# Fitting a nanobody to a charged helical surface

How do you grip a surface where charges sit right beside greasy side chains? Charged groups need partners to repay the water they lose, while hydrocarbon needs a close fit. That was the problem posed by this largely helical site on a bacterial antibiotic biosynthesis monooxygenase.

Here is the target: MKYGLQGSFIAVEGRGDKLASVLLEAAGLMQNAEGCLHYIVGQYEDDPDRIYIHEVWESKEHHDHSLNLEGVGELISMARPLIKDKPKSVSINILGGTGLD

And here is the starting nanobody, 118 residues long: QVQLQESGGGLVQPGGSLRLSCAASGSTSSIALMGWYRQVPGKERELVATILRAGVTTFADSARGRFTISRGNAKNTVYLQMNNLKPEDTAVYYCWSESFTGIDDKTWGQGTQVTVSS

Modelled complex:
Amino acid sequence: MKYGLQGSFIAVEGRGDKLASVLLEAAGLMQNAEGCLHYIVGQYEDDPDRIYIHEVWESKEHHDHSLNLEGVGELISMARPLIKDKPKSVSINILGGTGLD
Amino acid sequence: QVQLQESGGGLVQPGGSLRLSCAASGSTSSIALMGWYRQVPGKERELVATILRAGVTTFADSARGRFTISRGNAKNTVYLQMNNLKPEDTAVYYCWSESFTGIDDKTWGQGTQVTVSS
């Protein structure tokens, strides 16, 4: 069963674009991460400081392993001061869907 | 260090168009985002448009639908295409950038004047 992670970040006021830029660099690193199927960054239309993340992995273990990839620690450190509140995220059992092949 | 140089400002009639350019030099690989602010005398600078390193663009409400921001290929140059200009768009336009590090470390160009007048 594929592992999903969905959440949102609320950026410090006026910092949503910068947080999105950092997270898009992370998405770039994940293009070659083992077991990464989707790594999607979005920005809410009604609140540019609210950033959406949706991830799909072959397993939770693949996701956890990706945190050790070169460059990920630096990106986390760059993102942390841009985030206003604790991120809200949930783990999801991915039951299937179009685009998961 | 990043240095920013604007060009392309000038006088234009209402309804006209201008294209502003901003050339970045120096430590350009550290740039997380670039964009344009504008300032009317006696007021604070206001954001006009942003382009992220990945190429995603955002706009202030006043610019949406009339302005386009783009990045030149491999030259660290950002363009602001301004169409259907109105007298209210008269301002000094500043290119700005921020690096990936820090919270609020804007780098500014010297500014280029845009005047929309009959």
């Amino acid at each position: 069963m594929k592992y999903g992670l969905q959440g949102s970040f609320i950026a410090v006021e006026g910092r949503g674009d910068k947080l999105a830029s950092v997270l898009l660099e992370a998405a770039g690193l994940m293009q070659n991460a083992e077991g990464c199927l989707h790594y999607i960054v979005g920005q809410y239309e009604d609140d540019p400081d609210r950033i959406y993340i949706h991830e799909v992995w072959e397993s939770k273990e693949h996701h956890d392993h990706s945190l050790n990839l070169e460059g990920v620690g630096e990106l986390i450190s760059m993102a942390r001061p841009l985030i206003k509140d604790k991120p809200k995220s949930v783990s999801i059992n991915i039951l299937g869907g179009t685009g998961l092949d | 260090q990043v240095q920013l140089q604007e060009s392309g400002g000038g006088l234009v009639q209402p309804g006209g168009s201008l294209r502003l350019s901003c050339a970045a030099s120096g430590s350009t690989s550290s740039i997380a985002l670039m964009g344009w602010y504008r300032q009317v005398p006696g007021k604070e600078r206001e954001l006009v448009a942003t382009i992220l390193r990945a190429g995603v663009t955002t706009f202030a409400d006043s610019a949406r639908g009339r302005f386009t921001i783009s990045r030149g290929n491999a030259k660290n140059t950002v363009y602001l295409q301004m169409n259907n200009l109105k007298p209210e768009d008269t301002a000094v336009y500043y290119c700005w950038s921020e690096s990936f590090t820090g919270i609020d470390d804007k780098t500014w160009g010297q500014g280029t004047q845009v005047t929309v007048s009959s």

Numbering runs sequentially along each chain, with no antibody scheme. Every structure and every shift in binding was computed, and none was checked by experiment. Edits were always to the nanobody, and each variant was built on and compared with the best design so far, the baseline.

## A32S, T50V and T58Q

We begin in CDR1 and CDR2. The backbone of A32 hydrogen-bonded to the target's S21, while T50 and T58 both hydrogen-bonded to its D17.

The predicted binding call for this trio was a large loss. No reliable bound arrangement emerged. Removing two hydroxyls near a carboxylate may have hurt, but the edits could not be judged separately.

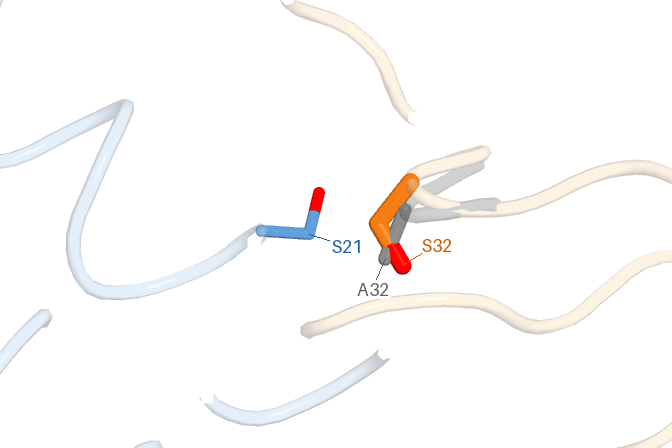
A32S near the target's S21, with the variant overlaid on the earlier pose, the old side chain gray, the new one orange and the target blue. Throughout, dashed lines are the polar contacts of just the one model drawn; a bond that most other predictions lack is treated as absent in the text.

## R53L, F100Y and G102F

R53 in CDR2 formed a salt bridge with the target's E25. In CDR3, F100 lay against the target's S21, V22, E25 and M78, and the G102 backbone hydrogen-bonded to its K18.

With these edits, the binder was expected to bind far less tightly. It could not be placed with confidence. Lost charge pairing and added bulk were both plausible causes.

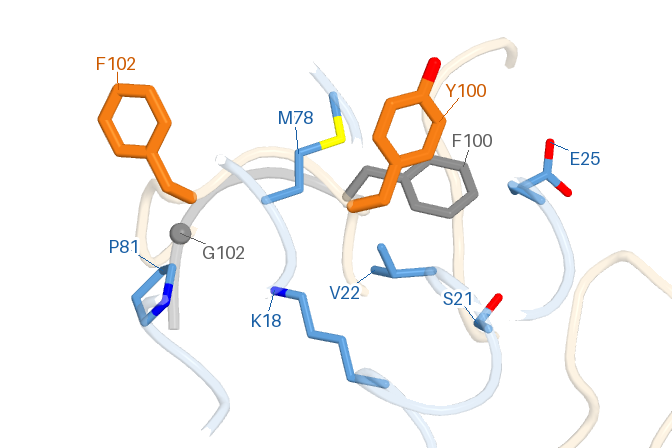
F100Y and G102F overlaid on the earlier pose, with the target's K18, S21, V22, E25, M78 and P81.

## S99T

Now consider a single added methyl group. S99, in CDR3, used its backbone to hydrogen-bond to the target's K18.

This variant's predicted binding was stronger than the baseline's, and S99T was carried forward. T99 made the same bond, so the contacts did not explain the gain. Perhaps the branched side chain steadied the loop.

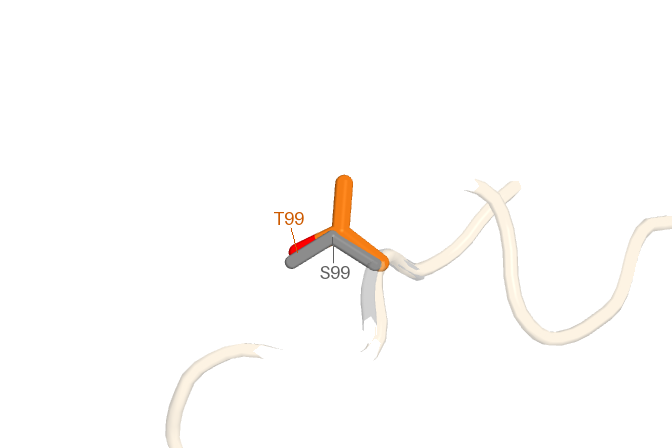
S99T, with no target residue close enough to be drawn.

## T58K

In the new baseline, T58 of CDR2 only grazed the target's D17 and Q43.

The T58K variant showed better predicted binding and became the baseline. Lysine lay along D17, formed a salt bridge with it and hydrogen-bonded to Q43. It probably supplied both the reach and the positive charge that threonine lacked.

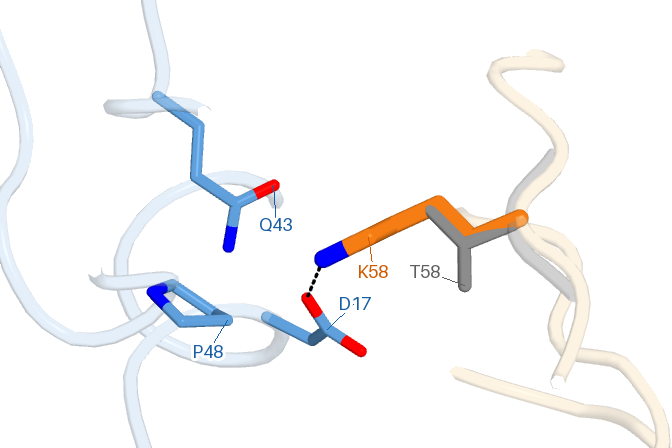
T58K with the target's D17, Q43 and P48.

## T28I, R53K and I103V

T28 in CDR1 had no lasting contact with the target. R53 paired with the target's E25, and I103 in CDR3 rested against its R15 and P81, with a backbone hydrogen bond to R15.

The computed call was a large loss. No trustworthy complex was obtained, leaving no contacts to explain why such modest edits cost so much.

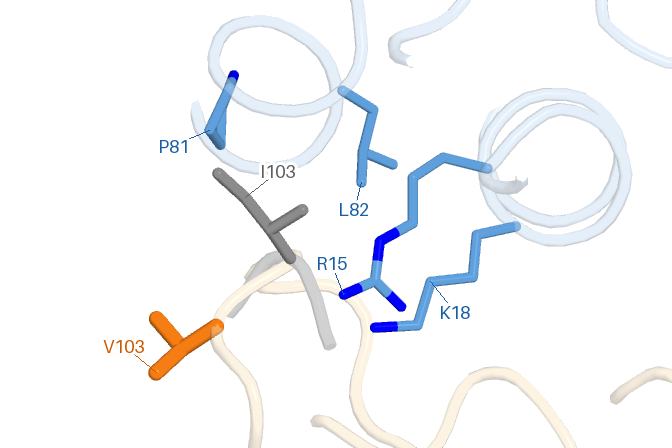
I103V with the target's R15, K18, P81 and L82.

## T50A

By this stage, T50 in CDR2 only brushed the target's D17.

With T50A, the binder was expected to bind less tightly. Alanine kept no persistent contact with the target. Even a marginal neighbor of D17 apparently contributed something, perhaps by filling space.

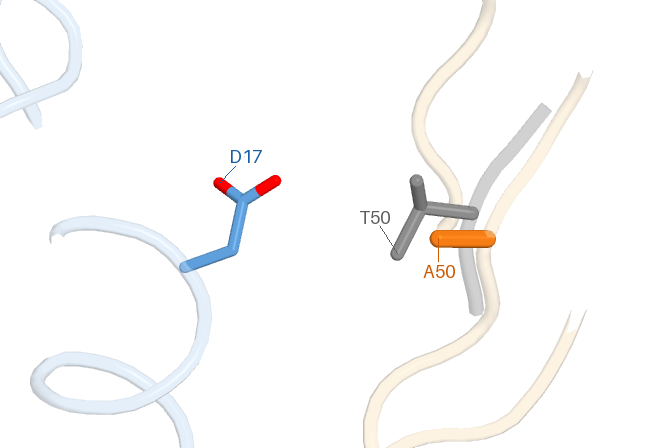
T50A with the target's D17.

## F100N

Back in CDR3, the F100 ring spanned the target's S21, V22, E25 and M78.

Here the predicted binding was much weaker than the baseline's. Asparagine retained only M78, and a new backbone hydrogen bond from the binder's R53 to the target's S21 did not compensate. A small polar amide was probably a poor substitute for a broad nonpolar face.

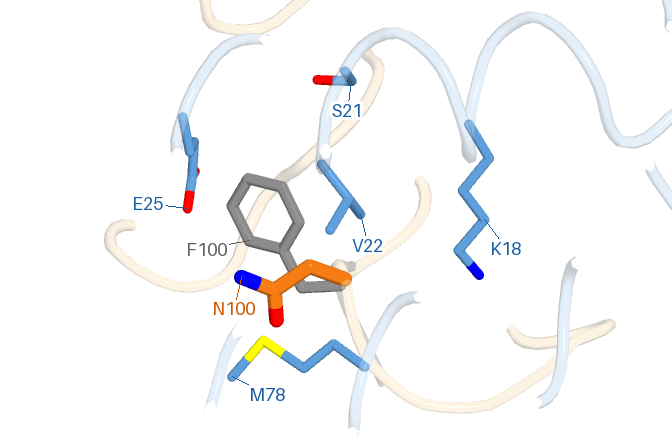
F100N with the target's K18, S21, V22, E25 and M78.

## D105W

D105, also in CDR3, formed a salt bridge with the target's K18.

The D105W variant showed far poorer predicted binding, and no convincing placement on the target was found. Tryptophan took away a countercharge for K18 and introduced a large ring system. Either could have disrupted the interface.

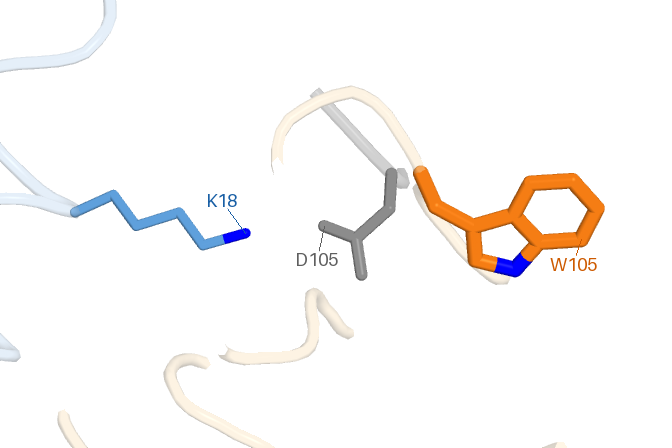
D105W with the target's K18.

## R53K, G102K and I103V

R53 paired with the target's E25, the G102 backbone bonded to its K18, and I103 met its R15 and P81.

The predicted call was essentially no change, so the baseline stayed. K53 preserved the salt bridge and K102 the backbone bond. V103 kept the old contacts, reached the target's L82 and added a backbone bond to K18.

Notice that R53K and I103V had also accompanied T28I. That cast suspicion on T28I for the earlier loss, although G102K might have compensated here.

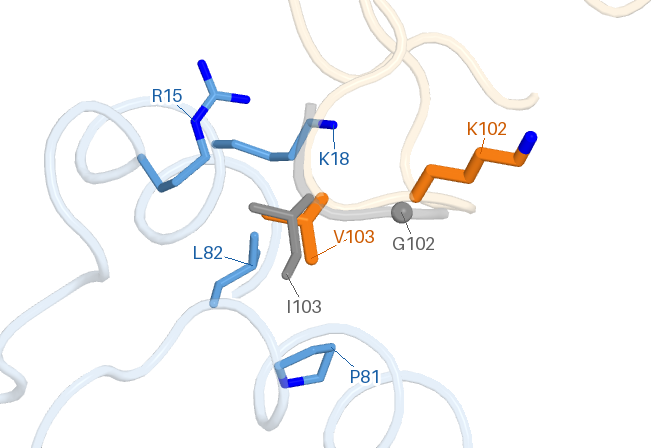
I103V and G102K with the target's R15, K18, P81 and L82.

## G102D

G102, with no side chain, offered the target's K18 a backbone hydrogen bond.

With G102D, the binder was expected to bind less tightly. Aspartate made only glancing contact with K18. The binder's I103 stopped resting against the target's R15, and its K106 moved away from that like charge.

Since lysine had been accommodated here alongside other edits, size alone seemed an unlikely cause. Another acid near the binder's D104 and D105 may have distorted the loop.

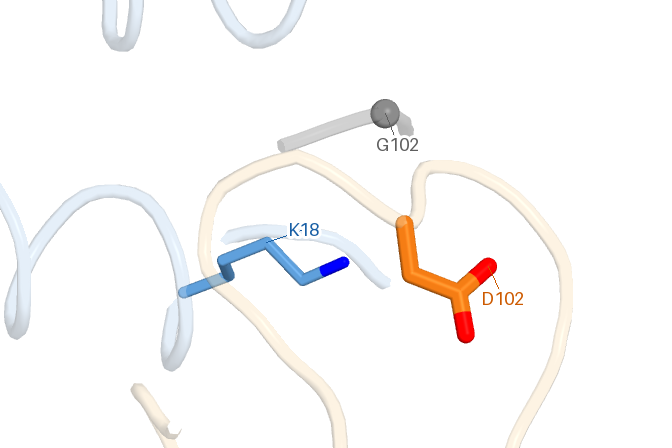
G102D with the target's K18.

## K58T, T99L and D104N

K58 engaged the target's D17 and Q43, and the T99 backbone bonded to its K18. D104 in CDR3 sat at the fringe of the target's R15 and K18.

This variant's predicted binding was much weaker than the baseline's, with no dependable bound structure. Reversing T58K probably contributed, but earlier designs had docked with threonine there, suggesting that the CDR3 edits also played a part.

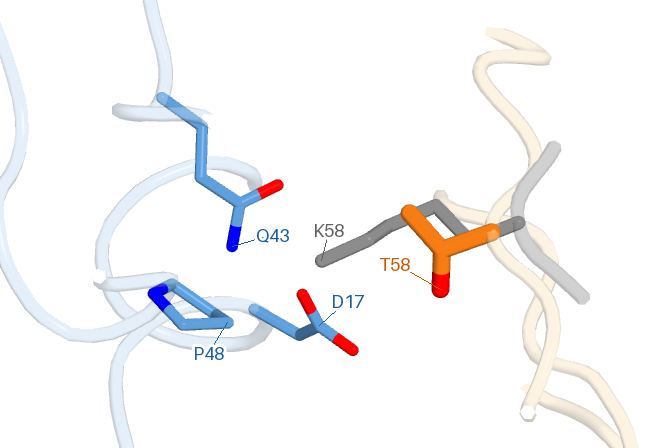
K58T with the target's D17, Q43 and P48.

## T50L, L52M and I103V

In CDR2, T50 skimmed the target's D17, while L52 lay against its A20 and S21. I103 met the target's R15 and P81.

The variant showed better predicted binding, and all three edits joined the baseline. L50 and M52 both settled against D17, with M52 retaining A20 and S21. V103 added the target's L82, and the binder's V56 now reached its L24. A closer overall fit was the likely reason, though no single edit could be credited.

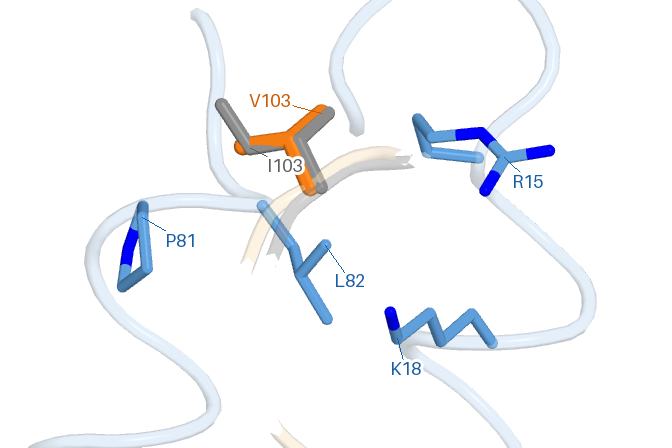
I103V with the target's R15, K18, P81 and L82.

## A54R, V56F and F100V

A54 and V56 in CDR2 both touched the target's L24, while F100 covered its S21, V22, E25 and M78.

The computed call was a large loss. R54 traded L24 for a salt bridge with E25, F56 stayed on L24, and the binder's M52 lost the target's D17. V100 reached only M78, just as asparagine had. That echo pointed toward the missing ring, although the other edits may have shared the blame.

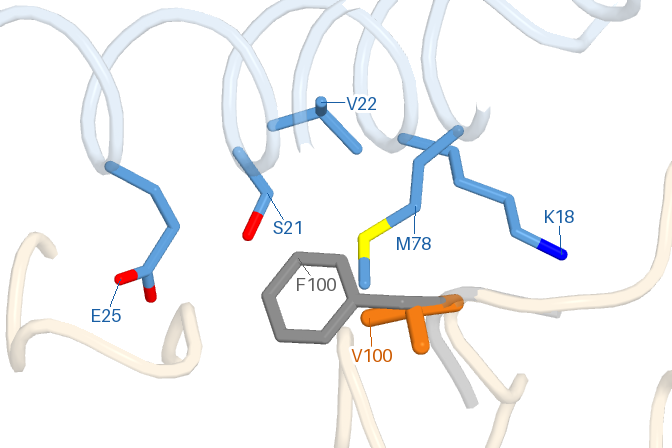
F100V with the target's K18, S21, V22, E25 and M78.

## L33S

L33 in CDR1 nestled against the target's D17 and K18.

With L33S, the binder was expected to bind far less tightly. Serine made only a faint contact with the target's S21. The binder's M52 lost A20, and its E98 still touched K18 but no longer formed the salt bridge. Leucine had probably covered the hydrocarbon portions of the target's charged side chains and helped position their partners.

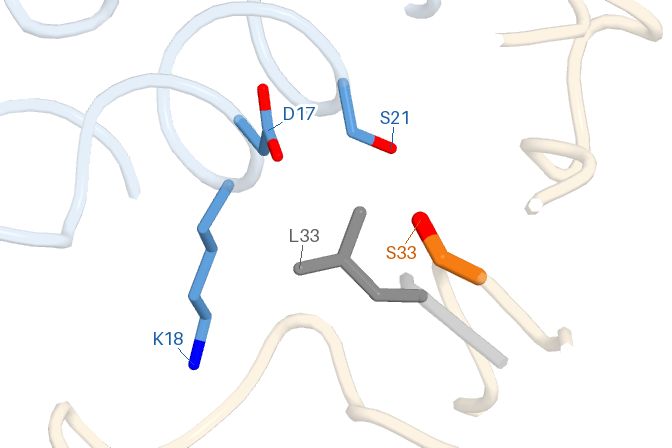
L33S with the target's D17, K18 and S21.

## T99R

T99 contacted the target through its backbone hydrogen bond to K18.

Predicted binding for T99R was weaker than the baseline's. That bond survived, and the F100 backbone gained one to K18. However, the binder's E98 lost its salt bridge to K18, and V103 no longer lay against the target's R15 and P81. A long, positive side chain may have rearranged a loop better served by a compact one.

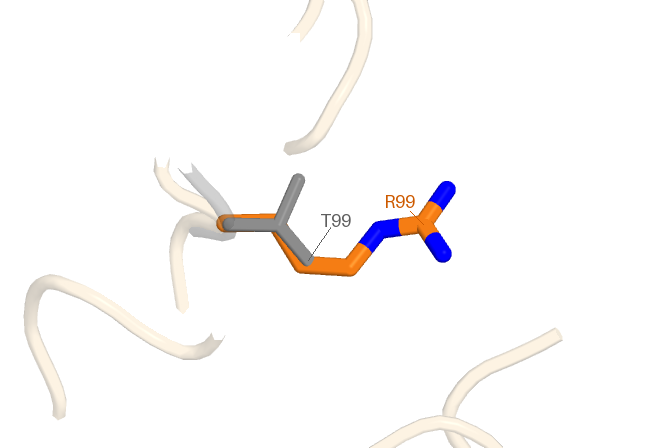
T99R, with no target residue near enough to be shown.

## T101D

T101 in CDR3 also hydrogen-bonded to the target's K18 through its backbone.

The T101D variant showed roughly unchanged predicted binding and was not adopted. Aspartate had no stable target contact, so that bond may have been dispensable while the neighboring ones remained.

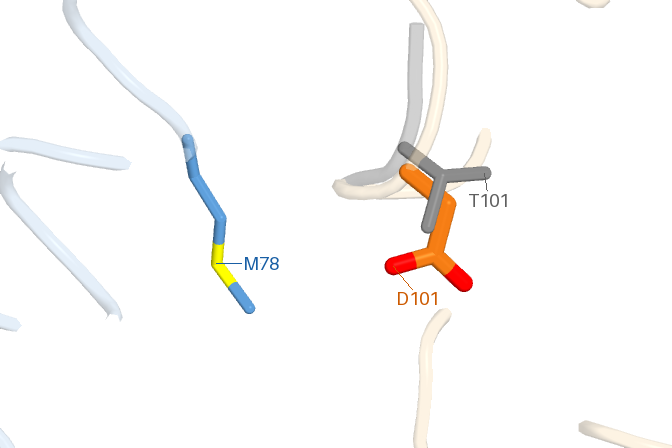
T101D with the target's M78.

## What the predictions favored

The best design carried T50L, L52M, T58K, S99T and I103V. It was predicted to bind far better than the starting nanobody, with a confidently modelled interface.

Here is its sequence: QVQLQESGGGLVQPGGSLRLSCAASGSTSSIALMGWYRQVPGKERELVALIMRAGVTKFADSARGRFTISRGNAKNTVYLQMNNLKPEDTAVYYCWSETFTGVDDKTWGQGTQVTVSS

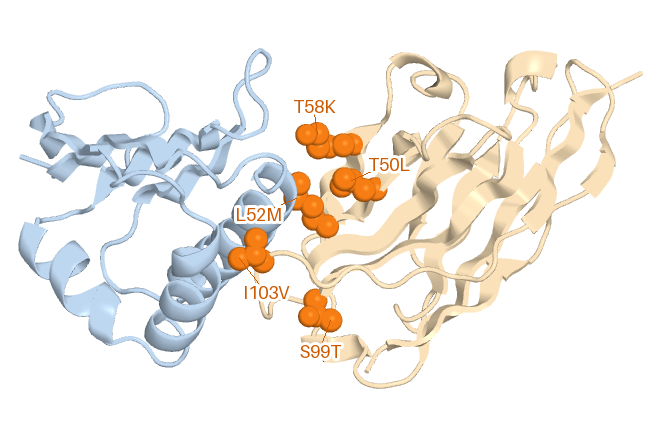
The whole final complex, with the target pale blue, the binder pale orange and the side chains that differ from the start as orange spheres.

So what did this target want? The predictions favored charged partners supported by close nonpolar packing. The target's D17 was best served by a long, positive side chain at binder position 58, with L33, L50 and M52 around it. Its R15 and K18 were held by CDR3 backbone bonds and the acidic E98, with D105 also pairing with K18. Its E25 paired with a positive residue at binder position 53.

The nonpolar contacts favored phenylalanine at binder position 100, across the target's V22 and M78. The binder's A54 and V56 covered L24, and its V103 met P81 and L82. Within the loop, threonine was the best residue tried at 99.

The predictions argued against shrinking the binder's residues 33, 50 or 100, replacing D105 with a bulky neutral residue, or placing arginine at 99 or aspartate at 102. Added charge improved predicted binding when it reached a partner, as K58 did, but a complementary charge nearby was no guarantee.